Scientist: The target is a CENP-V/GFA domain-containing protein from Sphingomonadaceae, possibly just one domain of it: MIEGGCNCGAVRYRAEGNPIVVAQCHCTNCRRQSGSAFSVNLLFKGAAVSQDGELSVYEDRDTFSGNAVLRKFCGRCGSPVFSEPTDGKGLLIVKAGTLDDPASFVPTVSVWTSTALPWVVLPEGQYAFEKNA

The starting minibinder, our first template, is: GKQPIPVGPGESKEGPYAIMQMPDGKFNVVILDADPEHYSVYPVDVDSKDIDVDDEEDREKLKKKVKKKLKEEYDIEV

Computed backbone of the complex, before any changes:
């Protein structure tokens, strides 16, 4: 069982099983959502994740298809908790900074490295995907 | 271990992809969709009993098995 929550404790979540991917995402939208140089994202099936407390939602339509990403955050303390794609595939992205034990999850891929900040050093040996449409 | 391990990147018509070995020994093919944070995930069940994922030759054998299964089950050519 993987658990986490926002800074103030108003939102708690738990995920069953293991993430499908642990990735650094360097796209501009993840940088802005996280307030960091990049986001560390854990990909889950949404059905595996349950939460207590309500998240505020920003519907981010800055996508090529018009399929939004729902950027979910705690309305009380501002912690970015999830990204939820709206393409109907039932996936949910957990922001690693909100995990109770983030040290257990080491990113093994980096995505959108074409927009990575030039002073960010990618880990050796991980797979890097430039991915800019 | 309780997190997935990538065993190979690749390219496909649908986008770049990674083959992820799950902690239970099963595999997912994860395609990076064009939109930020959008993914397509295809579970595949291949026999990896004789595969050492740290060995380059064995990784290539695994990738061939995964590509074959992906075509058979999902009609996806990678």

All structures and binding effects here are computed rather than measured.

The first trial is V30A, where the binder's strand valine rests against target V21. Is that a predicted gain, loss, or wash?

Colleague: A wash, so the template stays. Alanine only grazes V21, which suggests this contact contributes little.

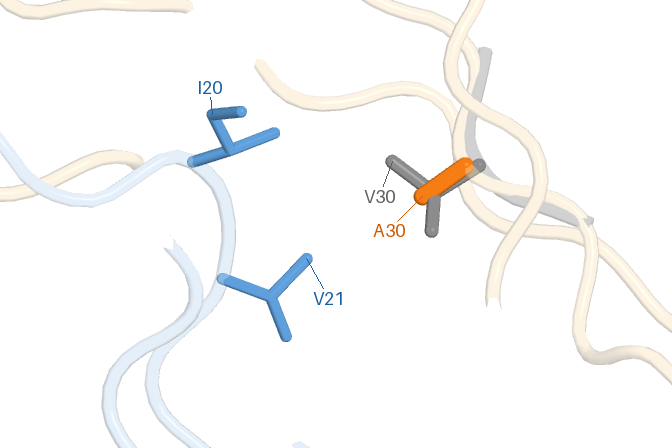
V30A near target I20 and V21, with the old side chain gray, the new one orange and target residues blue. The close-ups each come from a single predicted structure, whose polar contacts are dashed; the discussion ignores those that don't recur across predictions.

Scientist: Now V30A comes with L32S, on the same strand. The leucine lies against target V111 and F129. Which direction does modelled binding move?

Colleague: Sharply downward. Neither new residue holds a steady contact, and binder V41 loses target L91. Since V30A alone is tolerated, the likely cause is putting a small, polar serine on a hydrophobic patch.

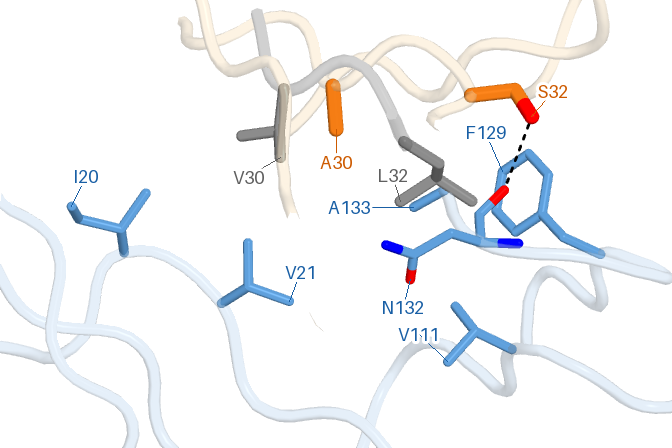
L32S and V30A near target V21, V111 and F129.

Scientist: Next are two loop replacements, D33G and H38M. The aspartate pairs with target K89 but sits near the like-charged D87, and the histidine touches target P85 and D87. What happens to predicted affinity?

Colleague: It rises, and this becomes the template. Glycine makes no steady contact, while methionine keeps the histidine's partners and adds target N67. Relief of charge repulsion or better packing could be responsible, but this trial cannot separate them.

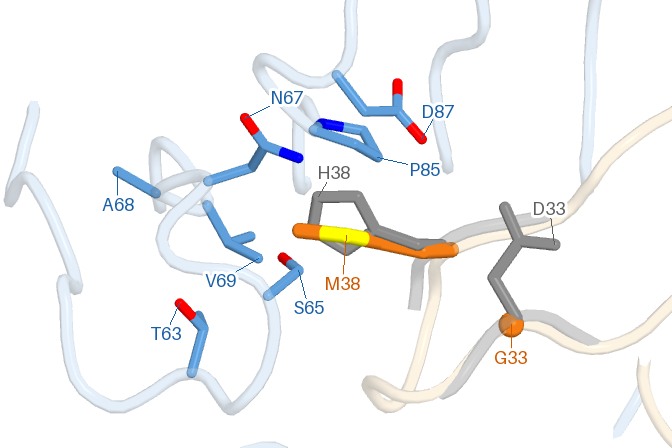
H38M and D33G near target N67, P85 and D87.

Scientist: Quick check on N28L with Y39F, strand positions that touch target I20 and L43 respectively: gain, loss, or wash?

Colleague: A predicted loss. Both keep their partners, though binder P9 loses target F129 and binder M22 loses I20. The contacts don't reveal which replacement is responsible.

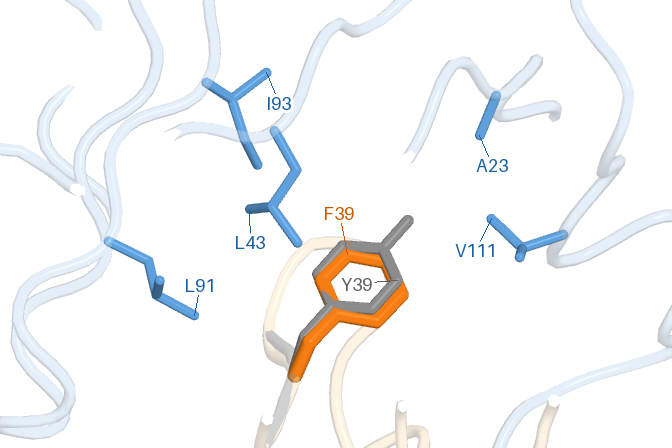
Y39F near target L43, L91 and I93.

Scientist: In the binder's loop, P36 sits against target C27 and W112. Which way does P36W send computed binding?

Colleague: Downward. Tryptophan keeps both contacts, adds target N29 and F64, and hydrogen-bonds to the backbone of D62. Those additions don't explain the decline; perhaps the loop depends on proline's rigidity.

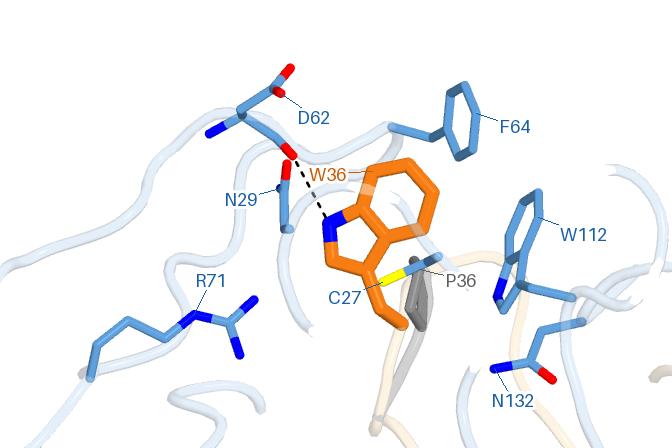
P36W near target C27, N29, D62, F64 and W112.

Scientist: Take P4A with E37T. The proline touches target P19 and I20. The glutamate meets target C30 and I93, hydrogen-bonds to N41 and S83, and forms salt bridges with R71 and K95. What does the pair do to expected affinity?

Colleague: Reduces it. Both new residues only brush the target. Threonine lacks the reach and charge for that polar network, a plausible cause, though P4A may contribute.

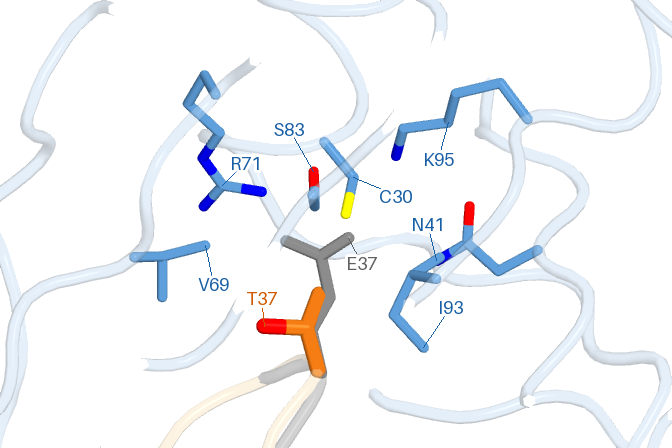
E37T near target N41, R71, S83 and K95.

Scientist: How about M38T, where the methionine contacts target N67, P85 and D87? Gain, loss, or wash?

Colleague: A predicted wash, so methionine stays. Threonine keeps only P85, suggesting that the other contacts are dispensable.

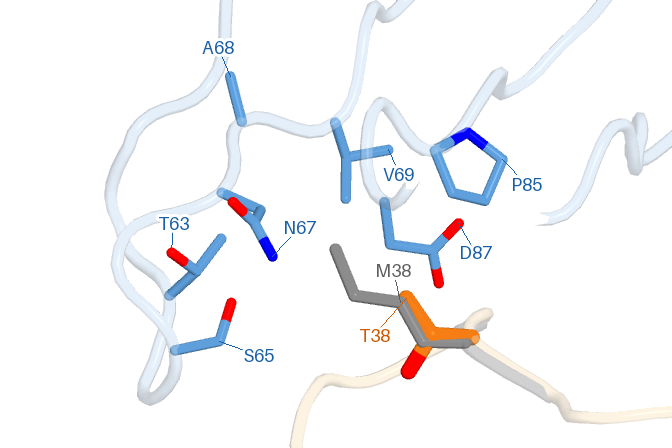
M38T near target N67, P85 and D87.

Scientist: Binder D35 nestles against target T63 and F64, hydrogen-bonding to the backbone of F64 and S65 and to the S65 side chain. Which direction does modelled binding take with D35I?

Colleague: Steeply downward. Isoleucine touches only target D62, and binder M38 loses target D87. A hydrocarbon side chain cannot accept hydrogen bonds, so the loop probably loses an anchor.

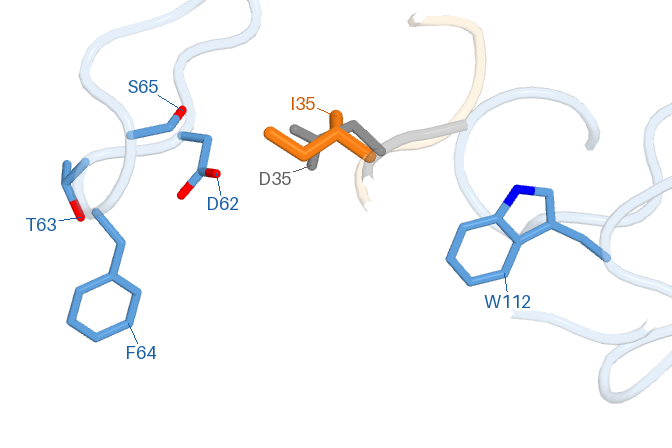
D35I near target D62, T63, F64 and S65.

Scientist: Now G33Y with P36I. The glycine has no steady partner, and the proline meets target C27 and W112. What is the effect on predicted affinity?

Colleague: It falls a long way. Tyrosine just skims W112, while isoleucine keeps the proline's partners and adds target T63 and F64. Losing both glycine and proline may disturb the loop's shape, but neither replacement is isolated.

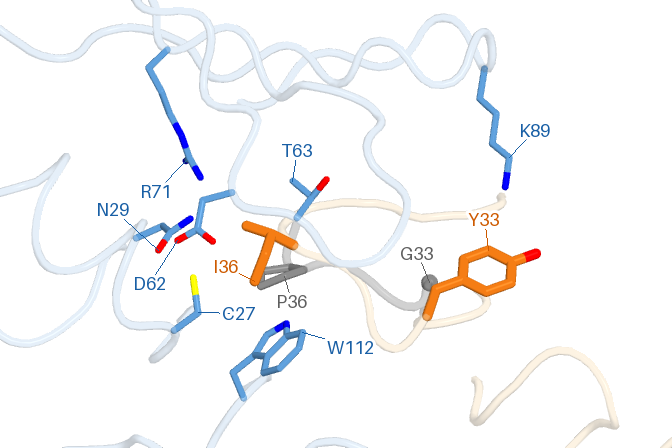
P36I and G33Y near target C27, T63 and W112.

Scientist: G33D with M38S restores the aspartate in place of that contact-free glycine and shortens the side chain touching target N67, P85 and D87. Gain, loss, or wash?

Colleague: A predicted loss. Aspartate regains its salt bridge with target K89 and makes a backbone hydrogen bond to K131, but again sits near D87. Serine hardly reaches P85 or D87. Repulsion, thinner packing or both could be the cause.

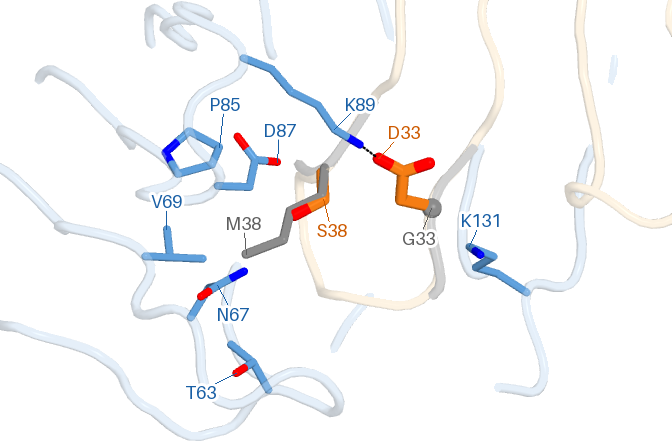
M38S and G33D near target P85, D87, K89 and K131.

Scientist: D35P replaces the aspartate that hydrogen-bonds to target F64 and S65. Does computed binding go up, down, or nowhere?

Colleague: Far down. Proline touches target F64 and W112 and has a backbone hydrogen bond with F64, but the S65 bonds vanish. Binder P36 also slips off target C27 and W112. Again, the carboxylate seems to position this loop.

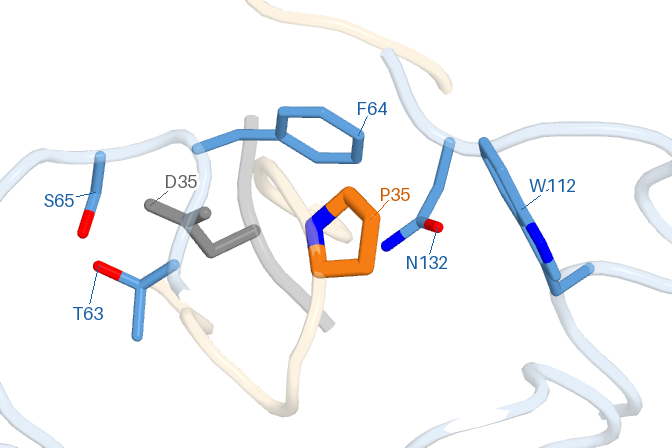
D35P near target F64, S65 and W112.

Scientist: And M22D with D35V? The strand methionine leans on target I20, and the aspartate bonds to target F64 and S65. What do they do to expected affinity?

Colleague: Reduce it greatly. D22 has no steady contact, and valine touches target T63 and F64 without hydrogen bonds. That fits the other replacements of D35, although a charge beside the hydrophobic I20 may also hurt.

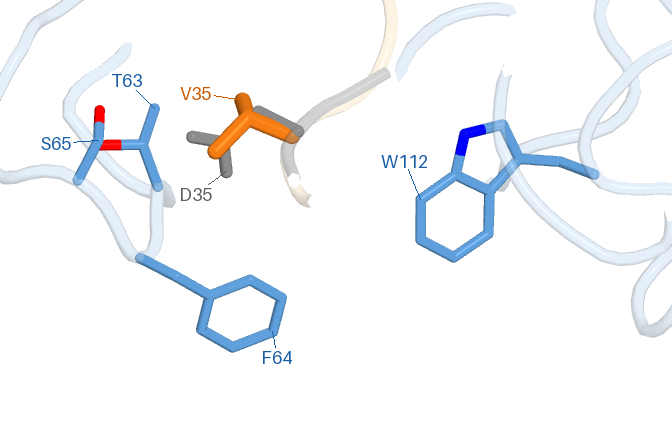
D35V near target T63, F64 and S65.

Scientist: In the binder's first strand, P9 lies against target Y127 and F129. Is P9R a gain, loss, or wash?

Colleague: A predicted gain, and the new template. Arginine keeps both aromatic contacts and adds a hydrogen bond to the backbone of target A128. Its long side chain can lie along rings while donating hydrogen bonds, which may explain the benefit.

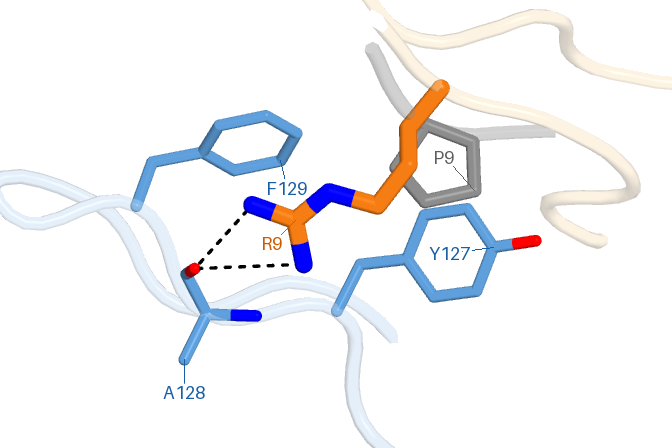
P9R near target Y127, A128 and F129.

Scientist: Next is N28Y with M38N. The asparagine touches target I20, and the methionine target N67, P85 and D87. Which way does modelled binding move?

Colleague: Downward. Tyrosine keeps I20, the new asparagine makes only glancing contacts, and binder P6 loses target V109. Either replacement could matter, and since threonine is tolerated at 38, shortening alone is a weak explanation.

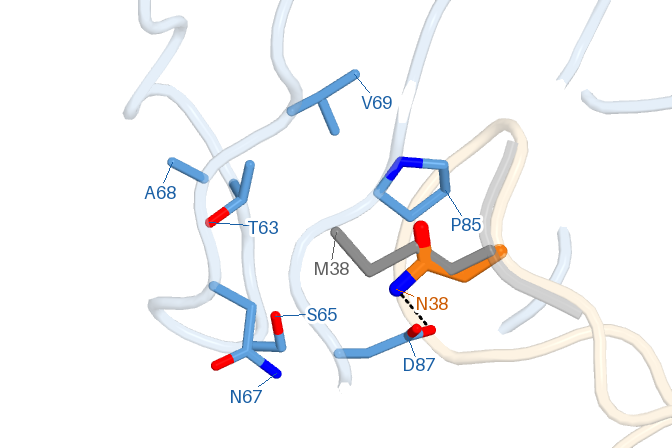
M38N near target S65, V69, P85 and D87.

Scientist: What does P16A do to predicted affinity, given that this strand proline touches target F129?

Colleague: Leaves it about the same, so the template stands. Alanine still reaches F129, so a small nonpolar group apparently suffices.

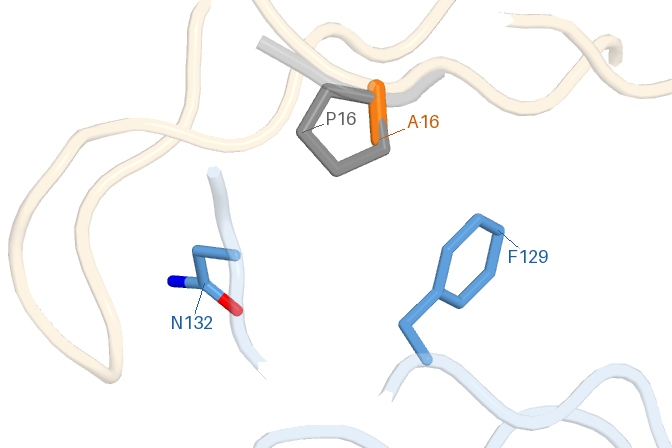
P16A near target F129 and N132.

Scientist: Consider P6A with Y39K. The proline contacts target T108, V109 and Y127, and the tyrosine target L43. Gain, loss, or wash?

Colleague: A large predicted loss. Alanine gives up V109 but gains a backbone hydrogen bond to T108. Lysine still touches L43, yet neighboring binder E37 loses its hydrogen bonds to target N41 and S83. A charge on this hydrophobic surface may unsettle that network, though P6A could share the blame.

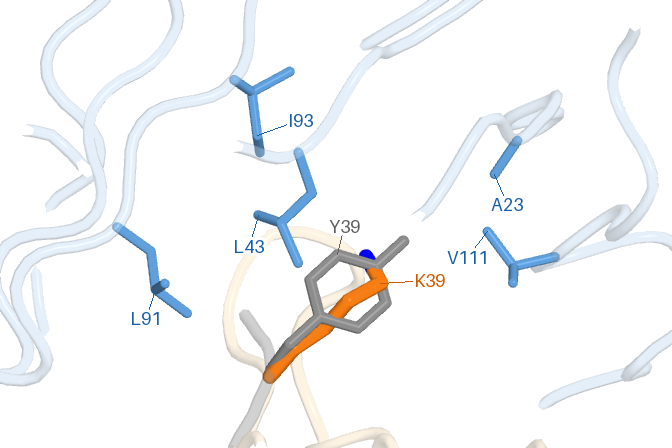
Y39K near target L43, L91 and I93.

Scientist: Which design comes out best overall?

Colleague: The template carrying P9R, D33G and H38M. It is predicted to bind far better than the start, with a confidently modelled interface: GKQPIPVGRGESKEGPYAIMQMPDGKFNVVILGADPEMYSVYPVDVDSKDIDVDDEEDREKLKKKVKKKLKEEYDIEV

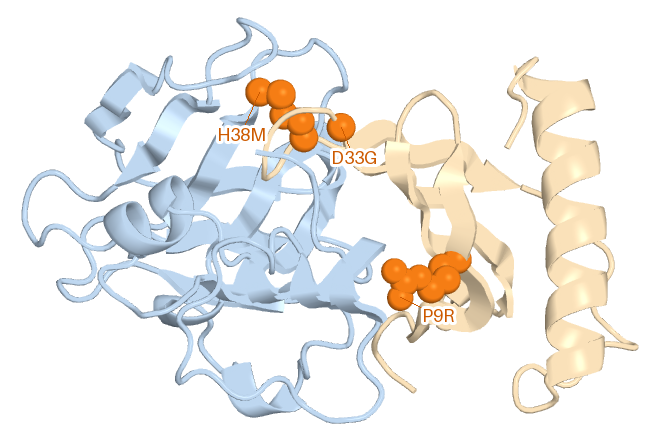
The whole final complex, with the target pale blue, the binder pale orange and side chains that differ from the start as orange spheres.

Scientist: So what does this target want from a binder?

Colleague: The predictions favor a loop anchored by aspartate at binder position 35, bonding to target F64 and S65, followed by proline at 36. They also favor hydrophobic leucine at 32 against target V111 and F129, and arginine at 9 along target Y127 and F129.

On evidence from paired replacements, they favor glutamate at 37 facing target R71 and K95, glycine at 33, and keeping binder P4, P6, M22, N28 and Y39. Position 38 accepts methionine or threonine, while 16 and 30 each tolerate alanine.

They argue against nonpolar residues at 35, serine at 32 and tryptophan at 36 and, less certainly, against an acid near target D87 or charges beside target I20 and L43.